Engineering a Nanobody Against a Shewanella DinB Family Protein, One Trial at a Time

The target is a DinB family protein from an unclassified Shewanella, and the sequence here may be just one domain of it. The binder is a nanobody of 120 residues. Both chains are numbered sequentially from their first residue, so the nanobody positions do not follow an antibody numbering scheme.

Target sequence: MLTHYISTIDQGVAFLARLKEHEYCQLADGIPSSIGSHTRHILDHFISLQTSLDTGVVDYEVRQRGALLETSLTEALSQFAEVRRWILGLNAMTITKIVRVNADIGIHESHIIQVDSTLSRELMFACSHAIHHYSTLKTIYQLMGGVTSAEFGLAPSTASFNRNQCAH

Starting nanobody: QVQLVESGGGLVQAGGSLRLSCAASGSITKPIEMGWYRQAPGKQREVVATSYSETDLDYADSVKGRFTISRDNDKNTVDLQMNNLKPEDTADYYCRAVGYDRNSVLEFYWGQGTQVTVSS

Modelled complex:
């Protein structure tokens, strides 16, 4: 189980590892957000899970709008490696821990709710959320003239479907 | 201690072929990617081809259909077969690997480079 989440982290690392420093903050034509902005959003979710082990609360509304994760490619890579080490250290007792999740569900105005969940369920969500952002990162980078792995940003079920469609 | 050792560069006539090889020595945990970069005189280093796995491969548009990257995870090697070489392929070619050390710290490894010269 955790091996697959590690693979999700490593996709993000492999993508970031190809970037030139200036590309991390660069805006592509027609897209108002940088690779750095999406990367910080991914990392904020994983950091909220790490924090929940102390607080019992996963708060997706806590934002580390620090310039550093959003503007420093080196810091982002370091933080991904930290998240990866943290996931490798998880055990069955830890991942079944009950947590409360704070999230804004309002489309037109802010509406914060609290729901019960498990760390395991939120880890699955954080990885799915990361893959969704990888799809956007792929688009941004391609508009800048970059190339990416064909499977980067694909949902696991979509990647499995595509592999099964190939003739042998 | 991890080292990347490149071989196979040289002088070749346009239309010819070369095979570059890169072997990772030392205690590298299975790299999350291996690839080839090149740098022509007066230009920035650019990606040529990347292997994310033995089957997940990526190529720069300028080399698609002419170059083939292959990776052997058992030997920790990555090769670049270069066919139908053109004078614009003249560059220093560098192997790169990205992986984690024994302390799970992300590391970037570069080879020393091998020169490819394509004469007209």
């Amino acid at each position: 189980m955790l091996t697959h989440y590690i693979s999700t982290i490593d996709q993000g690392v492999a993508f970031l590892a190809r970037l030139k420093e200036h590309e991390y903050c660069q805006l592509a034509d027609g897209i108002p957000s940088s690779i750095g902005s999406h990367t910080r959003h991914i990392l904020d979710h994983f950091i909220s899970l790490q924090t929940s082990l102390d607080t019992g609360v996963v708060d997706y509304e806590v934002r580390q709008r620090g310039a550093l994760l959003e503007t420093s490619l080196t810091e982002a890579l370091s933080q991904f490696a930290e998240v990866r080490r943290w996931i490798l250290g998880l055990n069955a007792m830890t991942i079944t821990k009950i947590v409360r999740v704070n999230a804004d569900i309002g489309i037109h105005e802010s509406h914060i709710i609290q729901v019960d969940s498990t760390l395991s369920r939120e880890l699955m969500f954080a990885c799915s959320h990361a893959i969704h952002h990888y799809s956007t990162l792929k688009t941004i980078y391609q508009l800048m003239g970059g190339v990416t792995s064909a499977e980067f940003g694909l949902a696991p079920s979509t990647a499995s479907f595509n592999r099964n469609q190939c003739a042998h | 201690q991890v080292q990347l050792v490149e071989s196979g560069g040289g002088l070749v006539q346009a239309g010819g072929s070369l095979r570059l090889s890169c072997a990772a020595s030392g205690s590298i945990t299975k790299p999350i990617e291996m690839g080839w970069y090149r740098q022509a005189p007066g230009k920035q280093r650019e990606v040529v081809a990347t292997s994310y796995s033995e089957t997940d491969l990526d190529y720069a548009d300028s080399v698609k259909g002419r170059f083939t990257i292959s990776r052997d995870n058992d030997k920790n090697t990555v090769d670049l077969q270069m066919n139908n070489l053109k004078p614009e392929d003249t560059a220093d070619y560098y192997c790169r690997a990205v992986g984690y050390d024994r302390n799970s710290v992300l590391e970037f490894y570069w080879g020393q480079g091998t020169q490819v010269t394509v004469s007209s």

The structures and the outcomes below are all computed from models of the two proteins together; nothing has been measured, and whether any of these designs really binds is unknown.

In its model, the starting nanobody lies across helical target residues from Ser7 to Arg18 and from Leu77 to Arg85, and reaches a loop around Val147 to Glu151. From CDR1, binder Ile32 rests against target Asp10, Val13 and Ala14. From CDR2, Tyr52 hydrogen-bonds to target Arg18, Asp58 forms a salt bridge with that same arginine, and Asp56 hydrogen-bonds to target Ser149 while sitting near the negative charge of target Glu151. CDR3 supplies Val98 and Phe108 against target Ala17, Leu106 against target Val13 and Leu77, and Tyr100, which hydrogen-bonds to target Asp10 and lies along target Arg84. The side chain of Arg96 hydrogen-bonds to the backbone of target Ala17.

Each trial changes the reference, meaning the best-ranked design so far, and a mutation is carried forward only if its trial ranks better.

Problem: In trial 1, can CDR3 position 98 take a large aromatic side chain, through V98Y?
Solution: V98Y ranks far worse, so the starting design remains the reference. Val98 sits against target Ala17, and with tyrosine there the model no longer places the nanobody with confidence. The likely reason is size: tyrosine is much bulkier than valine.

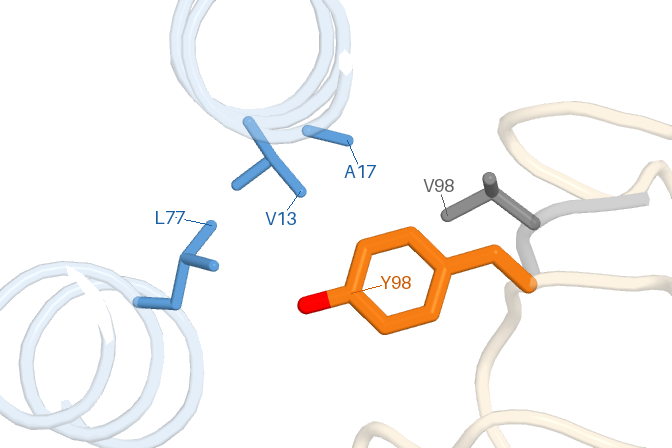
Trial 1, V98Y, near target residues Val13, Ala17 and Leu77, with the old side chain in gray, the new one in orange and the target's residues in blue. Throughout, dashed lines are the polar contacts of just the one model drawn; a bond that most other predictions lack is treated as absent in the text.

Problem: Trial 2 alters two CDR2 residues together, Y52F + D56S. What happens when one loses a hydroxyl and the other a negative charge?
Solution: The pair ranks better and becomes the new reference. Tyr52 touched target Ala14 and Ser149 and hydrogen-bonded to target Arg18; Phe52 gives up that bond and lies against target Asp10, Gln11 and Ala14. Ser56 makes only light contact with target Ser149 and Glu151. Nearby, binder Glu33 now forms a salt bridge with Arg18, which may make up for the lost hydrogen bond. No trial separates the two mutations, so neither can claim the gain.

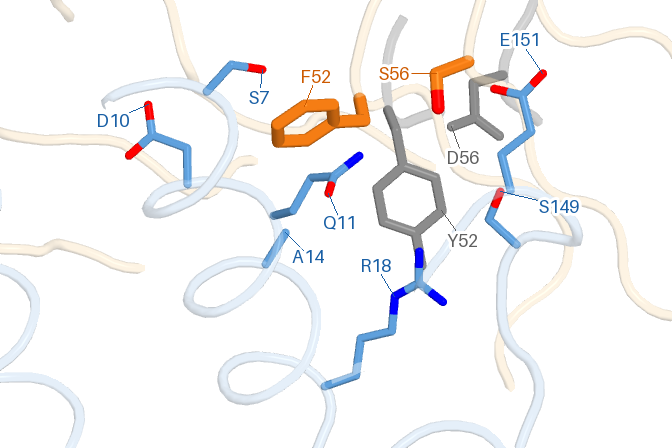
Trial 2, Y52F + D56S, with target residues Ser7, Asp10, Gln11, Ala14, Arg18, Ser149 and Glu151.

Problem: Trial 3 replaces two tyrosines, one in CDR2 and one in CDR3, with Y59D + Y100Q. Are polar side chains without rings good substitutes?
Solution: This double mutant falls far behind in the prediction, and the reference stays. Tyr59 had only a slight contact with target Val147, whereas Tyr100 hydrogen-bonded to target Asp10 and lay along target Arg84. The variant has no reliable modelled placement. Losing the ring at position 100 is a plausible cause, but the pair does not prove it.

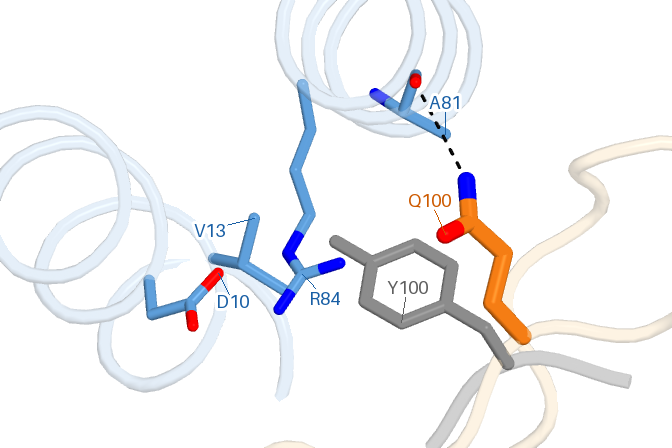
Trial 3, the Y100Q position, with target residues Asp10, Val13, Ala81 and Arg84.

Problem: Does the shape of a nonpolar side chain matter in CDR1? Trial 4 tests I32L.
Solution: I32L ranks worse and is dropped. Leucine touches the same target residues as isoleucine did, Asp10 and Val13, but two neighbors lose contacts: binder Glu33 with target Ala14, and binder Val98 with target Ala17. Since the two side chains are equally greasy and similar in size, the difference probably comes from where the branch sits.

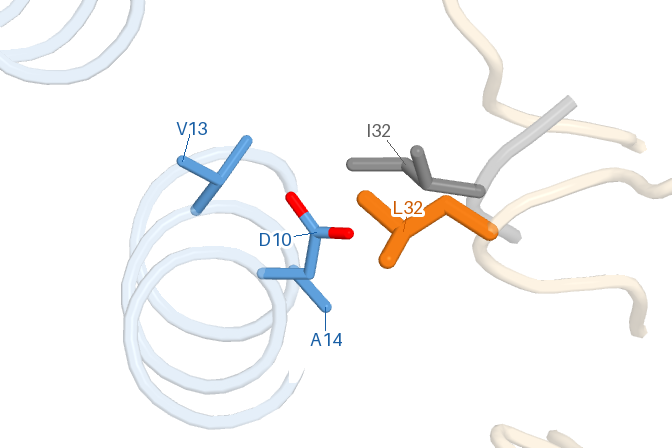
Trial 4, I32L, beside target residues Asp10, Val13 and Ala14.

Problem: Trial 5 combines F52L in CDR2 with Y100H in CDR3. Can a smaller nonpolar group and a smaller, more polar ring take over?
Solution: They come out far behind in the prediction, leaving the reference unchanged. Phe52 had covered target Asp10, Gln11 and Ala14, while Tyr100 had bonded to Asp10 and rested on target Arg84. The model finds no dependable position for the double mutant. Both replacements offer less nonpolar surface, which may be the trouble, but their effects cannot be told apart.

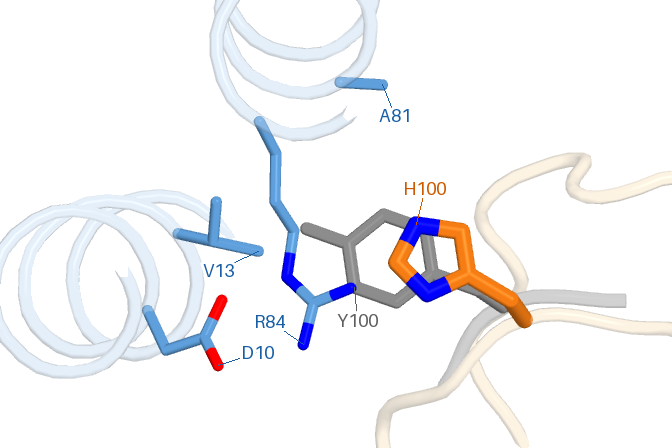
Trial 5, the Y100H position, with target residues Asp10, Val13, Ala81 and Arg84.

Problem: Trial 6 joins D58E in CDR2 to L106S in CDR3. What do a longer acid and a small polar residue do?
Solution: The combination ranks worse, so neither mutation is kept. Glu58 reproduces the contacts of Asp58: the salt bridge with target Arg18, the touch on target Thr148 and Ser149, and the hydrogen bond to the backbone of Ser149. Leu106 had been set against target Val13 and Leu77, and Ser106 only grazes them and target Ala81. A small polar side chain is a poor match for nonpolar neighbors, so L106S is the likelier culprit, though it is not tested alone.

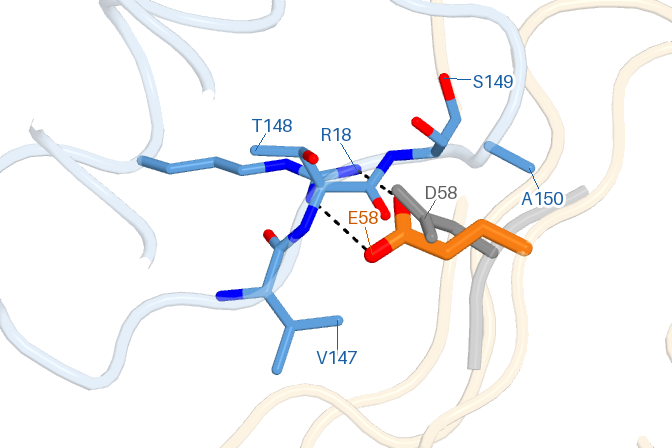
Trial 6, the D58E position, with target residues Arg18, Val147, Thr148, Ser149 and Ala150.

Problem: Trial 7 returns to CDR1 with I32V. What if the side chain keeps its branch but becomes a little smaller?
Solution: I32V ranks about the same, and the reference keeps its isoleucine. Ile32 touched target Asp10 and Val13; Val32 keeps only the contact with Asp10. Valine is still branched and nonpolar, which may be why the smaller contact costs nothing noticeable.

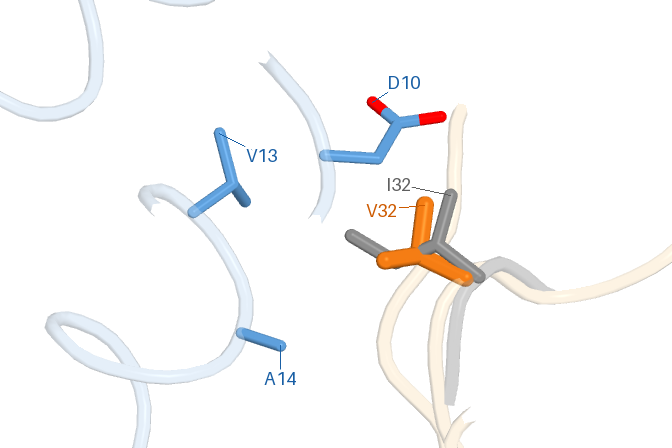
Trial 7, I32V, beside target residues Asp10, Val13 and Ala14.

Problem: Next door in CDR1, trial 8 shortens an acid with E33D. Does the negative charge work as well from a shorter arm?
Solution: E33D ranks better and joins the reference. Asp33 keeps both of Glu33's contacts, the salt bridge with target Arg18 and the touch on target Ala14. Elsewhere the model actually loses contacts, including the hydrogen bond from binder Gln44 to target Lys20. The contacts therefore show that the shorter acid suffices, but not why it ranks higher.

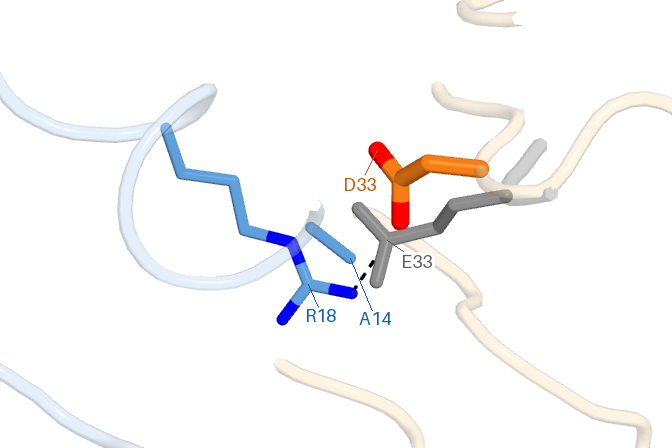
Trial 8, E33D, with target residues Ala14 and Arg18.

Problem: Trial 9 puts larger groups into CDR2 with S56Y + D58L. Can added bulk stand in for a charge?
Solution: The result is roughly level with the reference, which stays as it is. Tyr56 reaches target Gln11 and Glu151, where Ser56 had made only slight contact. Leu58 loses the salt bridge with target Arg18 but spreads over Arg18, Val147, Thr148 and Ser149. Binder Thr50 also loses its hydrogen bond to Arg18. The new nonpolar contact may roughly offset the lost polar ones.

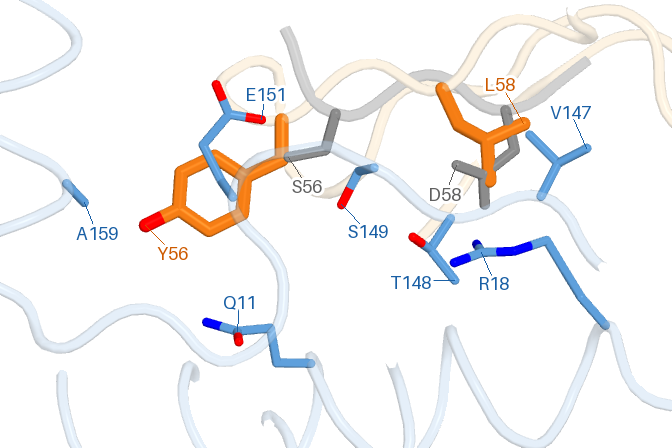
Trial 9, S56Y + D58L, with target residues Gln11, Arg18, Val147, Thr148, Ser149, Glu151 and Ala159.

Problem: Trial 10 trims the same CDR2 site on its own with D58A. Is the acid needed at all?
Solution: D58A comes out ahead in the prediction and is carried forward. Asp58 had a salt bridge with target Arg18 and a hydrogen bond to the backbone of target Ser149; Ala58 has neither, and simply rests against target Thr148 and Ser149. Binder Val47 regains its contact with target Val147. Asp33 still pairs with Arg18, so a second acid there may be redundant.

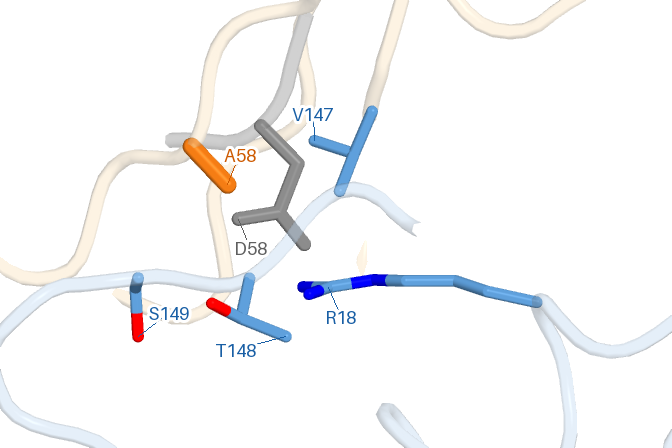
Trial 10, D58A, with target residues Arg18, Val147, Thr148 and Ser149.

Problem: Trial 11 pairs L57Y in CDR2 with S104D in CDR3. Does a new acid near the target's arginines help?
Solution: The pair ranks worse and is set aside. Tyr57, like Leu57 before it, has only faint contact with the target loop. Asp104 gains a salt bridge with target Arg84 and keeps Ser104's contacts with target Arg85, including the hydrogen bond from its own backbone. On contacts alone this should look like an improvement, so they do not explain the drop.

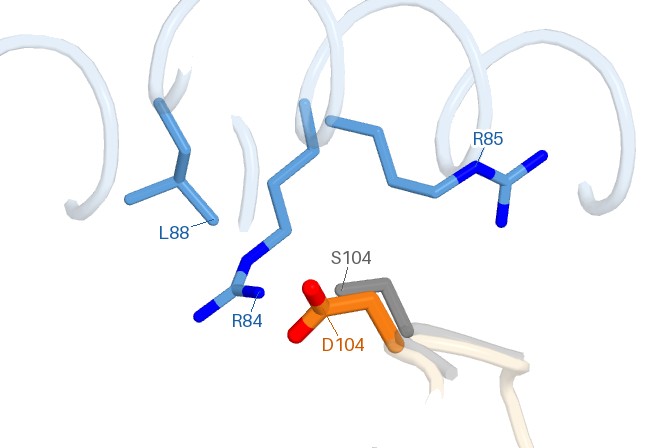
Trial 11, the S104D position, with target residues Arg84, Arg85 and Leu88.

Problem: Trial 12 brings valine back to CDR1 and an acid back to CDR2, as I32V + S56D. How do they fare on the current reference?
Solution: Together they rank better and become the reference. Val32 now touches target Ala14 as well as Asp10 and Val13. Asp56 keeps the hydrogen bond that Ser56 made to target Ser149, despite sitting near the like-charged target Glu151. Binder Tyr100 also gains contact with target Ala81. I32V made little difference alone on an earlier reference, but S56D is never tried alone, so the credit stays shared.

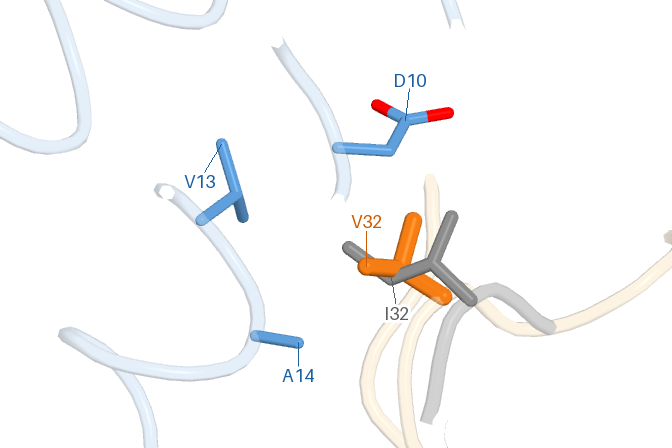
Trial 12, the I32V position, with target residues Asp10, Val13 and Ala14.

Problem: Trial 13 examines CDR3 position 100 by itself with Y100S. Is a hydroxyl enough without the ring?
Solution: Y100S ranks far worse, and tyrosine stays. Tyr100 hydrogen-bonds to target Asp10 and covers target Ala81 and Arg84; with serine, the model cannot settle on a placement. Serine keeps a hydroxyl but has no large aromatic surface, and that loss is the probable reason.

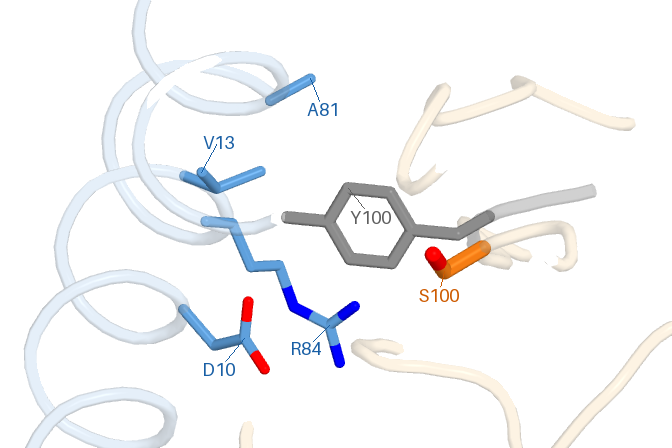
Trial 13, Y100S, laid onto the earlier design's pose, with target residues Asp10, Val13, Ala81 and Arg84.

Problem: In CDR3, trial 14 tests S104Q. Does a longer, uncharged polar side chain gain anything by the target's arginines?
Solution: S104Q leaves the ranking about where it was, so serine is retained. Ser104 only brushes target Ala81 and Arg85. Gln104 hydrogen-bonds to target Arg84, bonds to Arg85 through its own backbone, and touches Arg85 and target Leu88. These added contacts bring no predicted advantage, perhaps because polar groups at a protein surface already bond well to water.

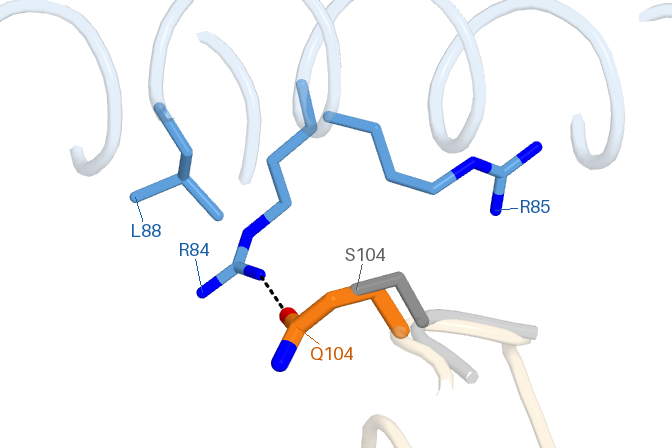
Trial 14, S104Q, with target residues Arg84, Arg85 and Leu88.

Problem: Trial 15 asks the opposite question at position 100, with Y100F. Is the ring enough without the hydroxyl?
Solution: Y100F is predicted to be about equal to the reference, which keeps tyrosine. Phe100 loses the hydrogen bond to target Asp10 but still covers target Ala81 and Arg84 and adds Val13. Binder Val32, meanwhile, loses contact with Val13 and Ala14. The ring seems to matter more here than the hydroxyl.

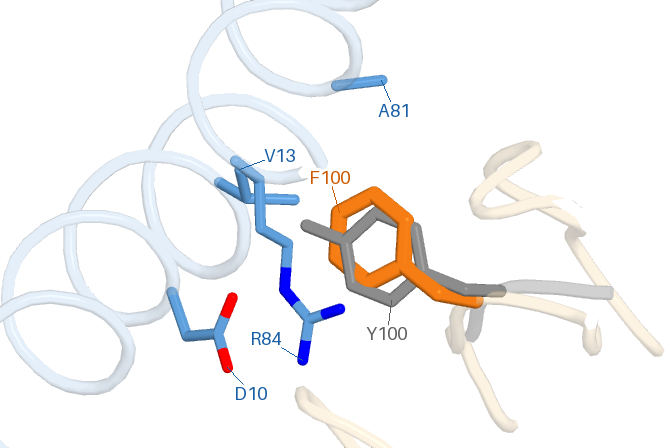
Trial 15, Y100F, with target residues Asp10, Val13, Ala81 and Arg84.

Problem: Trial 16 introduces two acids, A58D in CDR2 and S104D in CDR3. Do two new salt bridges pay off?
Solution: The double mutant drops far behind in the prediction, and both mutations are discarded. Asp58 again pairs with target Arg18 and hydrogen-bonds to the backbone of target Ser149, while Asp104 pairs with target Arg84. The contacts look richer, so they do not account for the result, and the pair leaves the two acids' effects entangled.

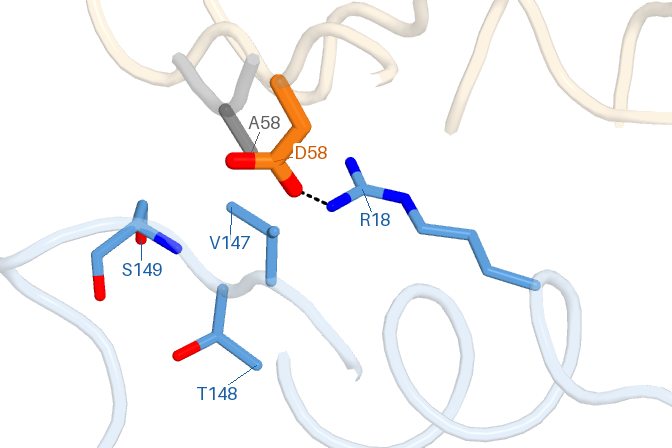
Trial 16, the A58D position, with target residues Arg18, Val147, Thr148 and Ser149.

Problem: Trial 17 removes the CDR1 side chain altogether with V32G. Can the site do without it?
Solution: V32G ranks far worse, and valine stays. Val32 covers target Asp10, Val13 and Ala14, and without it the model has no trustworthy placement. Glycine has no side chain to offer these neighbors, which is the likely reason.

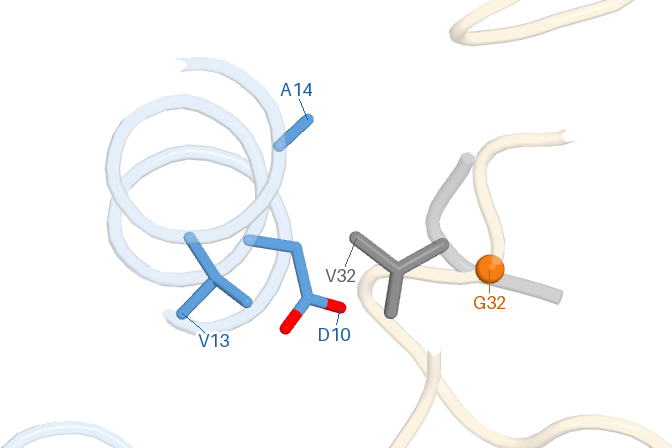
Trial 17, V32G, laid onto the earlier design's pose, with target residues Asp10, Val13 and Ala14.

The best-ranked design is therefore the reference set in trial 12. It differs from the start by I32V + E33D + Y52F + D58A, with position 56 back to its original aspartate, and it ranks far better than the start in the prediction.

Final nanobody: QVQLVESGGGLVQAGGSLRLSCAASGSITKPVDMGWYRQAPGKQREVVATSFSETDLAYADSVKGRFTISRDNDKNTVDLQMNNLKPEDTADYYCRAVGYDRNSVLEFYWGQGTQVTVSS

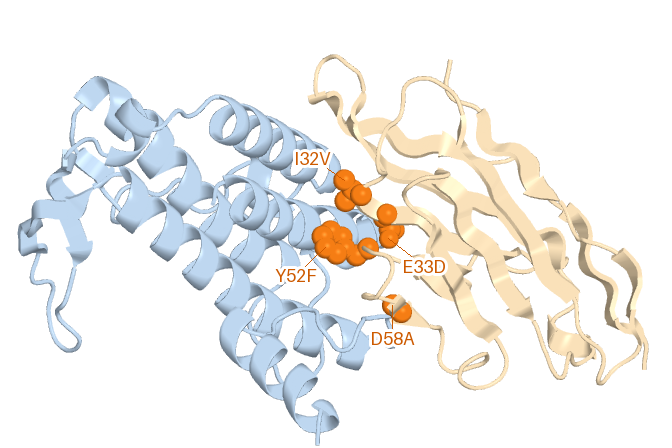
The whole final complex, with the target in pale blue, the binder in pale orange, and the side chains that differ from the start as orange spheres.

What does this target want from a binder? The predictions favor a mostly nonpolar surface laid against its helices, with a few well-placed polar contacts. Position 100 needs a large aromatic ring: phenylalanine does about as well as tyrosine, while serine fails badly, as do glutamine and histidine in paired trials. Position 32 favors a branched nonpolar side chain, valine or isoleucine, over leucine, and above all not glycine. Position 98 should stay small enough to sit by target Ala17; tyrosine is far too much. Leucine at 106 suits target Val13 and Leu77, and phenylalanine at 52 suits target Ala14, though the evidence for both comes only from paired trials.

For charge, one short acid at position 33 facing target Arg18 is favored. At 58, alanine beats aspartate, even though it gives up a salt bridge. Position 56 is less settled: serine and aspartate each appear in a pair that ranks better. Position 104 shows no gain from glutamine, and aspartate there appears only in pairs that lose ground. Arg96 and Phe108 also touch the target in the final model, but no trial tests them.

The main thing to avoid is counting contacts as if each were a gain. In these predictions, extra salt bridges and hydrogen bonds at the edges often bring nothing, while losing the ring at 100 or the side chain at 32 costs a great deal.